# Mutating a nanobody against SecB

The target is the protein-export chaperone SecB from Acinetobacter.

Target sequence: MNIQLTSTKTLFLKVQPPQDDSIEQEEKFSFDYQVEYPESIKNKFIIVIKSLIEHKSGYHLDTIFLAEFKIDSDINDEFKSSKFPFVNAPAIAYPFFRTFIASTLVNCGLEVMYLPSVNFEAMYKKKKENSV

Starting nanobody, numbered sequentially: EVQLVESGGGLVQPGGSLRLSCAASGSLRWIVTMAWYRQAPGKGRELVAGIGFFGRTNYADSVKGRFTISRDNAKNTLYLQMNSLRPEDTAVYYCAFEKLSLEELELYEYWGQGTLVTVSS

Structure prediction before any mutation:
Amino acid sequence: MNIQLTSTKTLFLKVQPPQDDSIEQEEKFSFDYQVEYPESIKNKFIIVIKSLIEHKSGYHLDTIFLAEFKIDSDINDEFKSSKFPFVNAPAIAYPFFRTFIASTLVNCGLEVMYLPSVNFEAMYKKKKENSV
Amino acid sequence: EVQLVESGGGLVQPGGSLRLSCAASGSLRWIVTMAWYRQAPGKGRELVAGIGFFGRTNYADSVKGRFTISRDNAKNTLYLQMNSLRPEDTAVYYCAFEKLSLEELELYEYWGQGTLVTVSS
């Protein structure tokens, strides 16, 4: 099975200045992702990354970032339940997302924030344990 | 497709309280923001309060400390608790959701029809 990242897109970006006269704030990165399967196309899936950055300056960045993947066959239920869409695909997408965030901060005149490494396998196991 | 229905508006004395509800139905996956707007007679529509990513809230300066936005995910309902109401809070209040469409890779806005709040002696 051949799987390729075919595109990335930012659907939502909001940059907000501090609400109050803030002094120093701790940096915080809130991150989640989901795997989505468009109904119109059977050989593609999307990693949707949602994030909130609370910058030490008091600015907030809200983002929705997409990574589209194409495979060389139709996606079946076995693929959808496998690790690949939940572990490998987001791990491939994350560096592109990280680069987007870094350049956005620079273009906003804000100090670069180094986003943490993410253990997608650990996140996957946690999601399975909490499945509803 | 998202449908929003506001309720809880009415006539109230200055200093009183009301709780607005916005019941959401339809396809509610990937709702990214939820907000209350209001429009007073002869004025433009203005943001009152919003819930953004990871539950982060924001408020217009004119309502800070008096209004509280909240949501109940189990009931798919957005609330606006309005305390210490003033005559200038008189307006039609609208609920709005932004939803991500993964088929079209776009954000769409959905609006309710509004609920009237009148604050007068």
């Amino acid at each position: 099975m051949n799987i390729q990242l075919t595109s990335t897109k930012t659907l939502f970006l909001k940059v907000q200045p501090p609400q109050d006269d803030s002094i120093e704030q701790e940096e915080k990165f809130s991150f989640d992702y989901q795997v989505e399967y468009p109904e119109s196309i059977k050989n593609k899936f999307i990693i949707v990354i949602k994030s909130l950055i609370e910058h030490k300056s008091g600015y907030h960045l809200d983002t929705i970032f997409l990574a589209e993947f194409k495979i060389d066959s139709d996606i079946n239920d076995e693929f959808k339940s496998s690790k690949f869409p939940f572990v490998n695909a987001p791990a491939i997408a994350y560096p592109f997302f990280r680069t987007f965030i870094a350049s956005t901060l620079v273009n906003c005149g804000l100090e670069v924030m180094y986003l943490p490494s993410v253990n997608f396998e650990a996140m996957y196991k946690k999601k399975k344990e909490n499945s509803v | 497709e998202v449908q929003l229905v506001e309720s809880g508006g009415g006539l109230v004395q200055p200093g009183g309280s009301l709780r607005l509800s916005c019941a959401a139905s339809g396809s509610l996956r990937w709702i990214v923001t939820m907000a209350w707007y209001r429009q007073a007679p002869g004025k433009g529509r203005e943001l009152v309060a919003g819930i953004g990513f990871f539950g982060r809230t924001n408020y217009a300066d004119s309502v800070k400390g008096r209004f509280t936005i909240s949501r109940d995910n189990a009931k798919n309902t957005l609330y606006l608790q309005m305390n210490s109401l003033r005559p200038e809070d008189t307006a039609v209040y609208y609920c709005a959701f932004e939803k991500l469409s993964l088929e079209e890779l776009e954000l769409y806005e959905y609006w309710g029809q509004g609920t009237l709040v009148t604050v007068s002696s």

All structures and outcomes here are computed predictions, untested by experiment.

## W30L+F53L+E109M

Problem: In the starting template, Trp30 (CDR1) touches SecB's Gln34, Glu36 and Val48, and Phe53 (CDR2) its Phe12, Lys50 and Asp62 to Ile64. Glu109 (CDR3) makes no lasting contact. What do two leucines and a methionine do?

Solution: Predicted affinity rises, and this variant becomes the template. Leu30 still meets SecB's Glu36, and Leu53 its Lys50, Asp62 and Ile64, while the nanobody's Arg56 gains a salt bridge to Asp62. Smaller side chains may seat better, though no mutation can be credited alone.

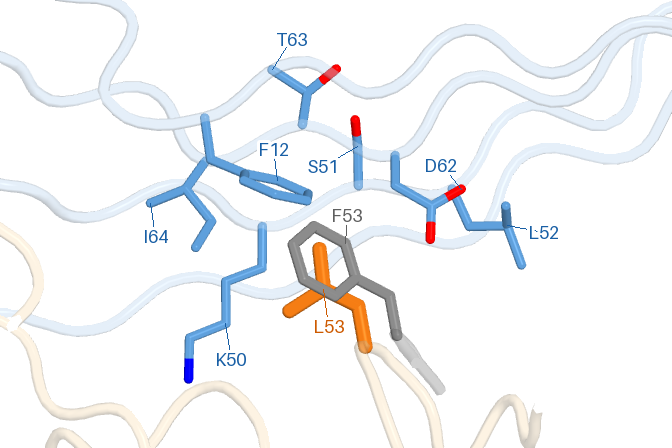
F53L (old side chain gray, new orange) near SecB's Phe12, Lys50, Asp62 and Ile64 (blue). Only one of the repeated predictions is pictured each time, with dashes for its possible hydrogen bonds; a bond that most other predictions lack is treated as absent in the text.

## F54H

Problem: Phe54 in CDR2 spans SecB's Ser30 to Asp32 and Lys50 to Leu52. How does histidine compare?

Solution: It is predicted to diminish binding. His54 keeps only the target's Ser51 and Leu52, suggesting that a smaller, polar ring cannot cover both strands.

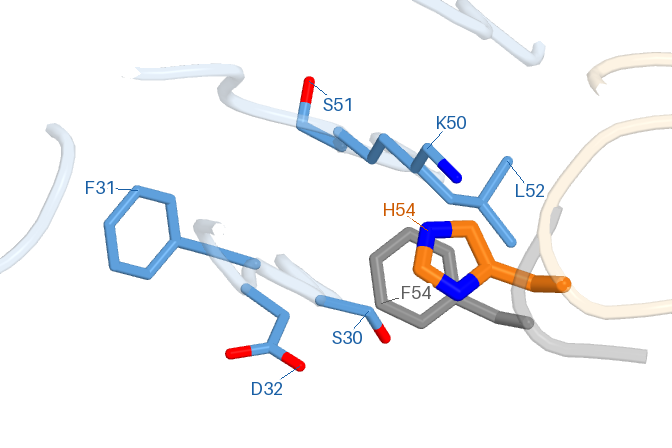
F54H beside SecB's Phe31, Ser51 and Leu52.

## L30R+F54L+L105G

Problem: Leu30 touches SecB's Glu36, Phe54 spans its strands, and Leu105 (CDR3) meets its Lys9 and Leu66. What follows from arginine, leucine and glycine?

Solution: Predicted affinity falls. Arg30 gains a salt bridge to Glu36, but Leu54 loses SecB's Lys50 and Gly105 loses Leu66. Lost packing may outweigh the charge pairing.

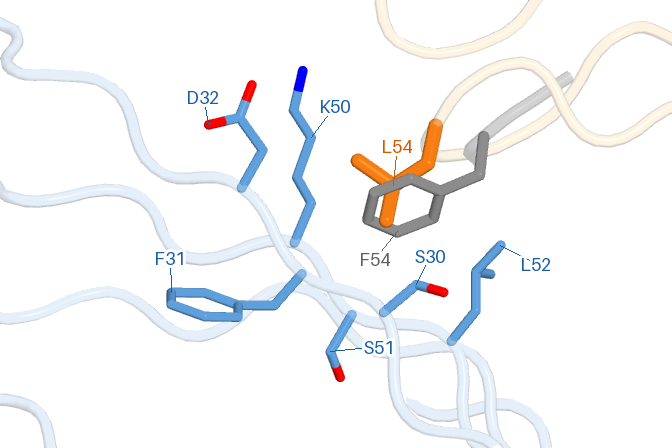
F54L beside SecB's Phe31, Lys50 and Leu52.

## L30Y+L100M+E103K

Problem: Leu30 touches SecB's Glu36. In CDR3, Leu100 meets the target's Leu11, Val48 and Leu66, and Glu103 hydrogen-bonds to its Glu39 and Ser40. How do tyrosine, methionine and lysine fare?

Solution: Together they are predicted to diminish binding. Tyr30 adds a hydrogen bond to Glu36, Met100 loses Leu66, and Lys103 disengages. The lost bonds at 103 are a plausible cause, not isolated here.

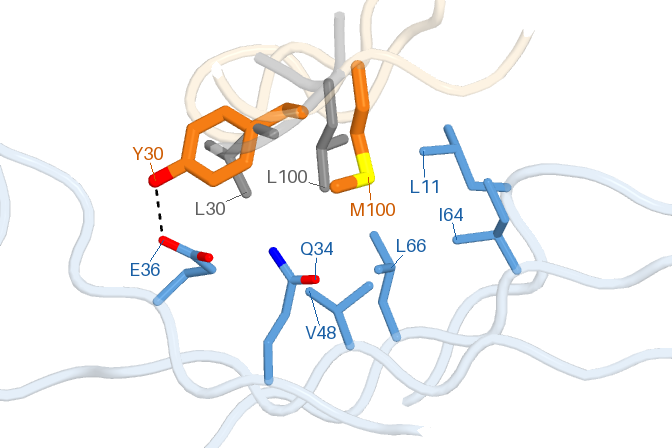
L30Y+L100M near SecB's Leu11, Glu36 and Val48.

## R29L+L105G+E106W

Problem: Arg29 (CDR1) pairs with SecB's Glu36, Leu105 meets its Lys9 and Leu66, and Glu106 (CDR3) grazes its Leu11. What happens with leucine, glycine and tryptophan?

Solution: Predicted affinity falls. None of the new residues makes substantial contact, and the salt bridge and the backbone hydrogen bond to Lys9 disappear. Several losses may contribute.

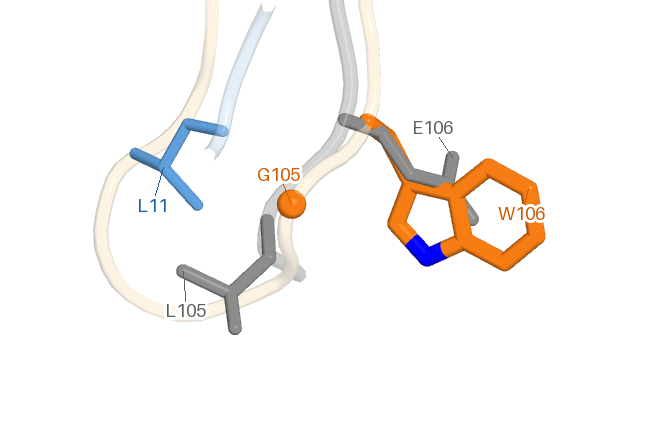
L105G+E106W near SecB's Leu11, with the old binder overlaid on the new pose.

## L102I

Problem: Leu102 in CDR3 rests against SecB's Glu36 and Pro38. Does its isomer behave differently?

Solution: Isoleucine is predicted to boost binding and joins the template. It touches the same residues, so the contacts offer no explanation; branching nearer the backbone may fit this spot better.

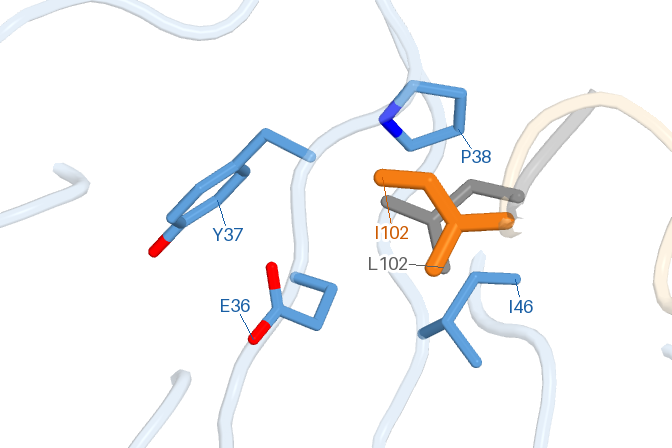
L102I near SecB's Glu36, Pro38 and Ile46.

## L105R

Problem: Leu105 now lies against SecB's Ile46 and Leu66, with a backbone hydrogen bond to its Lys9. What does arginine do?

Solution: Predicted affinity holds roughly steady, and leucine stays. Arg105 keeps those contacts and adds a salt bridge to SecB's Glu68, perhaps offset by the cost of shedding water.

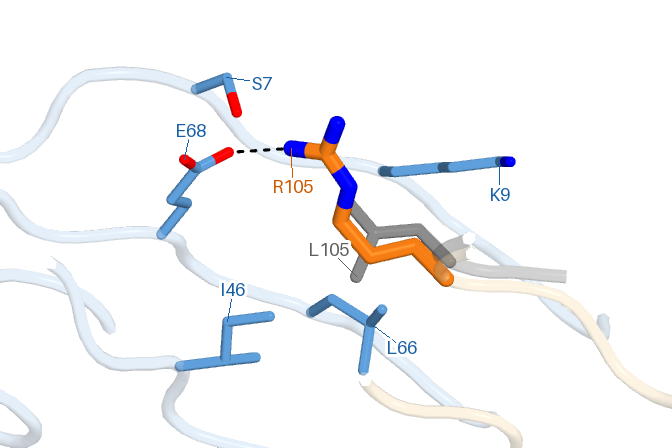
L105R near SecB's Lys9, Ile46, Leu66 and Glu68.

## V32A

Problem: Val32 in CDR1 leans on SecB's Ile64. What does shortening it to alanine do?

Solution: Predicted binding hardly changes, and valine stays. Ala32 only brushes Ile64, suggesting that this contact contributes little.

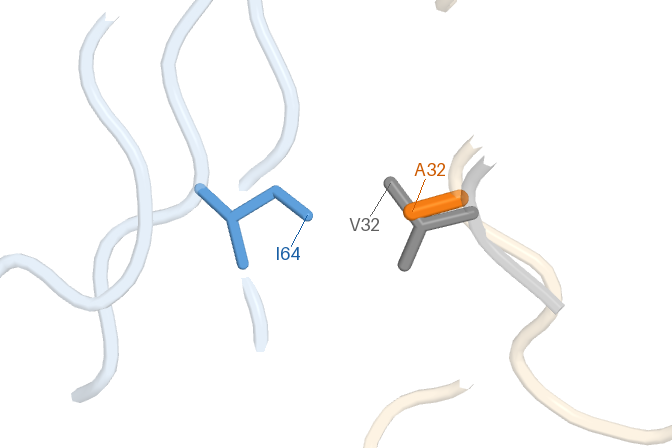
V32A beside SecB's Ile64.

## L30W+L53F+I102L

Problem: Leu30 touches SecB's Glu36, Leu53 its Lys50, Asp62 and Ile64, and Ile102 its Glu36 and Pro38. What if the starting residues return?

Solution: Predicted affinity falls sharply. Both aromatics touch more of SecB, yet the nanobody's Glu103 loses its bonds to target Ser40, and Leu100 leaves target Val48. The rings may shift how CDR3 sits, though the mutations' effects cannot be separated.

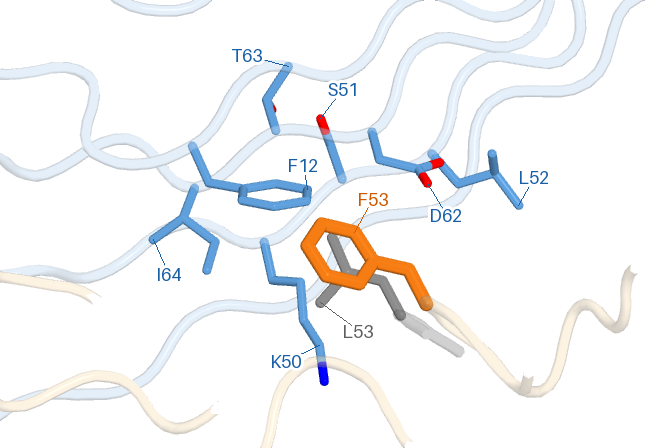
L53F near SecB's Phe12, Lys50 and Ile64.

## L53Y

Problem: Leu53 sits against SecB's Lys50, Asp62 and Ile64. How does tyrosine compare?

Solution: Predicted affinity is about level, so the template stands. Tyr53 keeps Lys50 and trades the others for a hydrogen bond and packing with SecB's Asp32. A ring seems tolerable when it finds this alternative partner.

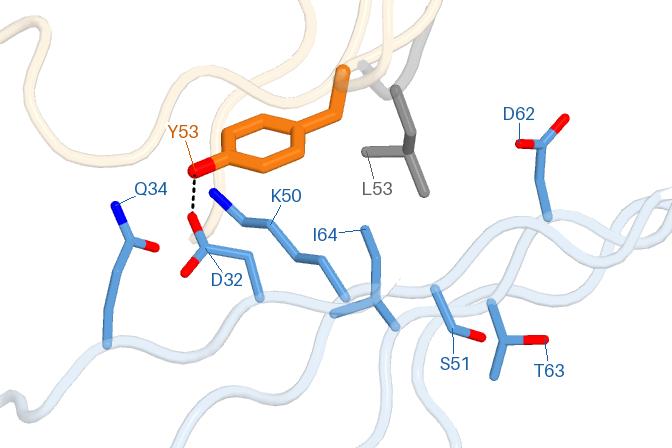
L53Y near SecB's Asp32, Lys50 and Asp62.

## R29H

Problem: Arg29 forms a salt bridge with SecB's Glu36. What does histidine do there?

Solution: Little changes in predicted binding, and arginine stays. His29 lies against Glu36 and hydrogen-bonds to it, which probably substitutes for the salt bridge.

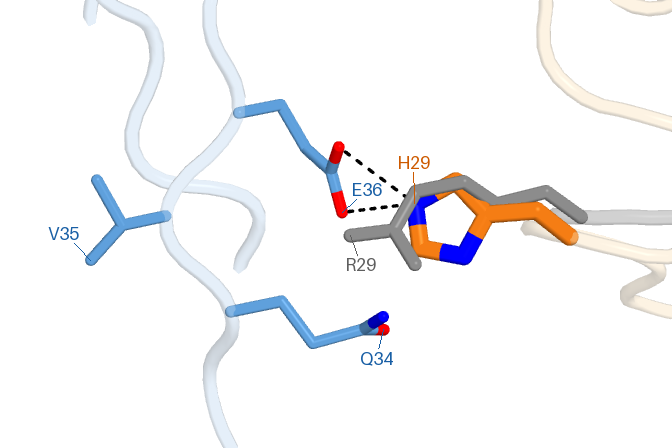
R29H near SecB's Gln34, Val35 and Glu36.

## R56Q

Problem: Arg56 in CDR2 lies along SecB's Leu52 and His60, hydrogen-bonding to the latter. What follows from glutamine?

Solution: This mutation is predicted to diminish binding. The nanobody docks differently, with Gln56 bonding to SecB's Glu68. Arginine's reach and charge may help set the orientation.

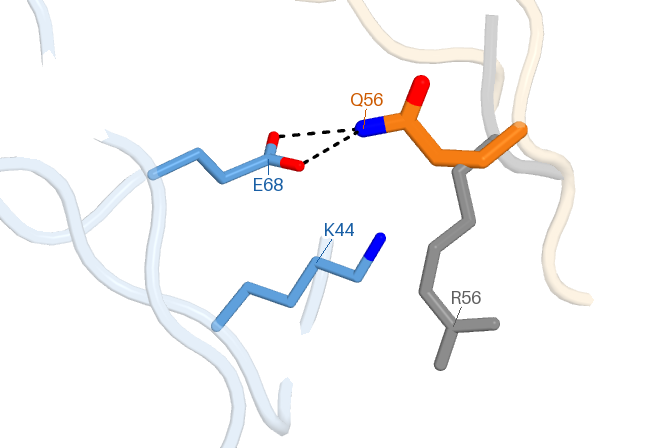
R56Q near SecB's Lys44 and Glu68, with the old binder overlaid on the new pose.

## R29S+L53F+I102L

Problem: Arg29 pairs with SecB's Glu36, Leu53 meets its Lys50, Asp62 and Ile64, and Ile102 its Glu36 and Pro38. How do serine, phenylalanine and leucine fare?

Solution: Predicted affinity falls steeply. Ser29 has no stable partner, Phe53 gains SecB's Phe12 and Thr63 but loses Lys50, and Leu102 loses Pro38. L53F+I102L also appears in the earlier sharp fall, casting suspicion on that pair.

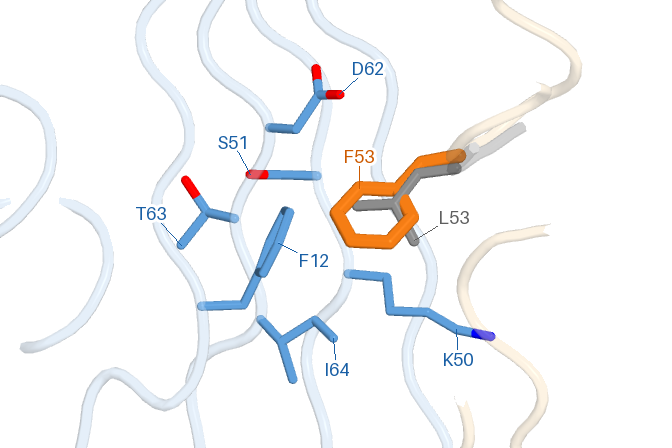
L53F near SecB's Phe12, Thr63 and Ile64.

## L105M

Problem: Leu105 contacts SecB's Lys9, Ile46 and Leu66. What does flexible methionine do?

Solution: Predicted binding stays much the same, as does the template's choice of leucine. Met105 trades Ile46 for packing against Lys9, which also pairs with the nanobody's Glu106. Gains and losses may cancel.

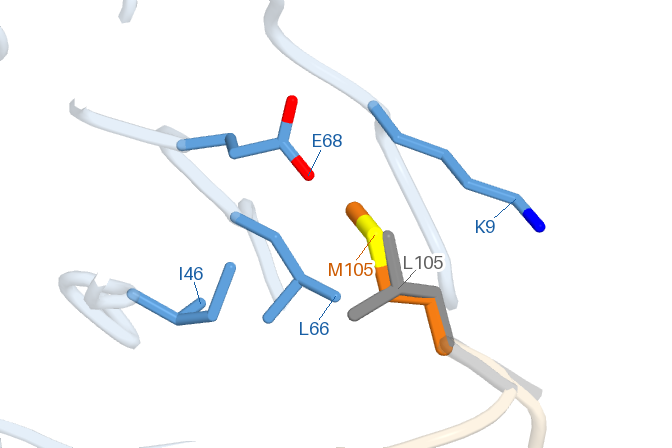
L105M near SecB's Lys9, Ile46 and Leu66.

## I31V

Problem: Ile31 in CDR1 has no persistent contact with SecB. What does valine change?

Solution: Predicted affinity scarcely moves, and isoleucine stays. Val31 also sits clear of the target, so the missing methyl group probably matters little.

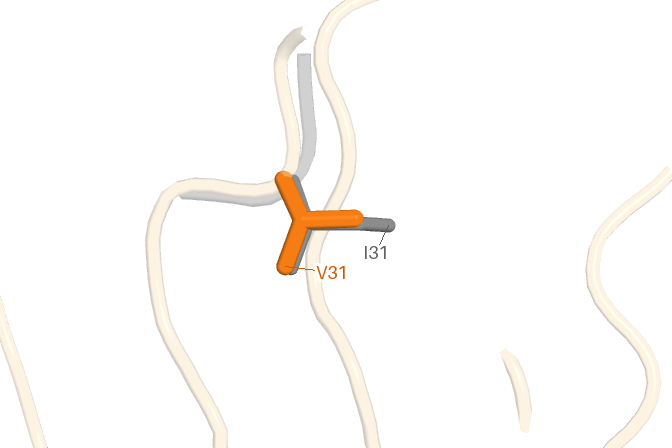
I31V, with no target residue close enough to draw.

## L105I

Problem: Leu105 touches SecB's Ile46 and Leu66 and makes a backbone hydrogen bond to its Lys9. How does isoleucine compare?

Solution: The two are predicted to bind similarly, and leucine stays. Ile105 loses that bond and Ile46 but rests against Lys9 and Leu66, which apparently suffices.

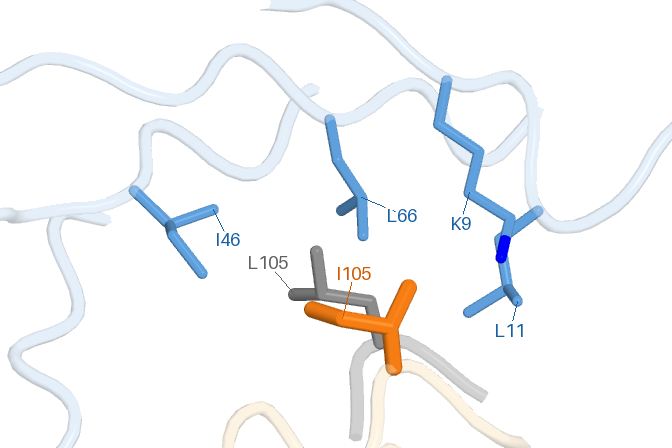
L105I near SecB's Lys9, Ile46 and Leu66.

## E103K

Problem: Glu103 lies against SecB's Pro38 and hydrogen-bonds to its Glu39 and Ser40. What does reversing the charge do?

Solution: Predicted affinity falls. Lys103 loses hold of this loop, probably because lysine cannot accept hydrogen bonds from the backbone and serine hydroxyl as glutamate can.

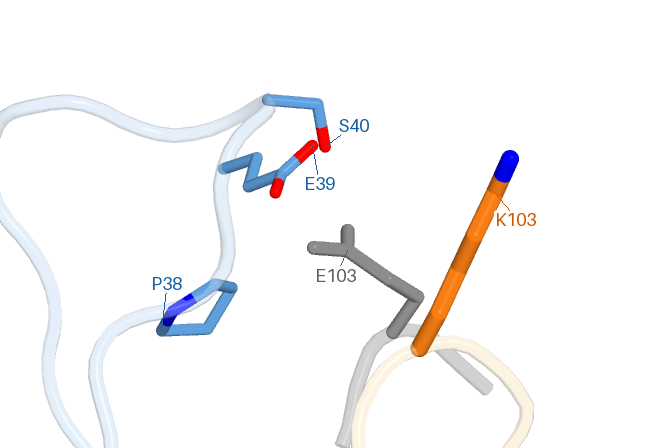
E103K near SecB's Pro38, Glu39 and Ser40.

## L100I

Problem: Leu100 meets SecB's hydrophobic Leu11, Val48 and Leu66. What happens with isoleucine?

Solution: The mutation is predicted to boost binding and is kept. Ile100 retains only Leu11, so the contacts do not explain the gain; its branching may favor a suitable CDR3 shape.

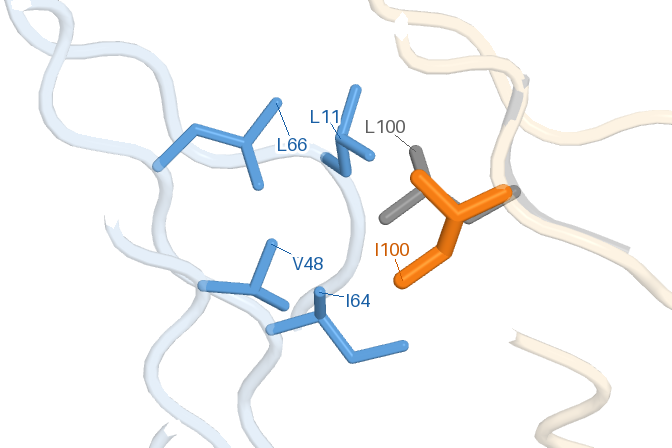
L100I near SecB's Leu11, Val48 and Leu66.

## What SecB wants from a binder

The best design carries W30L+F53L+L100I+L102I+E109M and is predicted to bind far better than the start, with a confidently modelled interface.

Final sequence: EVQLVESGGGLVQPGGSLRLSCAASGSLRLIVTMAWYRQAPGKGRELVAGIGLFGRTNYADSVKGRFTISRDNAKNTLYLQMNSLRPEDTAVYYCAFEKISIEELELYMYWGQGTLVTVSS

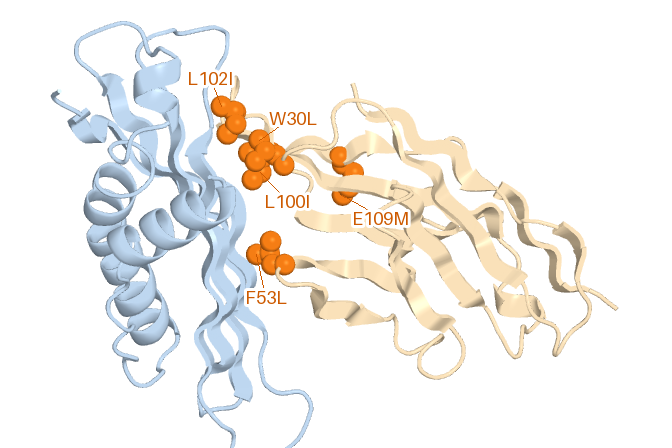
The final complex, with SecB pale blue, the nanobody pale orange and mutated side chains as orange spheres.

The predictions favor three nanobody anchors: a broad hydrophobic ring at 54 across SecB's strands, arginine at 56 by its His60 and Asp62, and glutamate at 103 on its Pro38 to Ser40 loop. They also favor isoleucine at 100 and 102, leucines at 30 and 53 in combination, and a hydrogen-bond donor at 29 for SecB's Glu36. Nanobody position 105 accepts several sizeable side chains, while 31 and 32 tolerate trimming.

The models disfavor histidine at 54, glutamine at 56, lysine at 103, the combinations containing glycine at 105, and especially those containing L53F+I102L. On this surface, touching more residues does not reliably raise predicted affinity.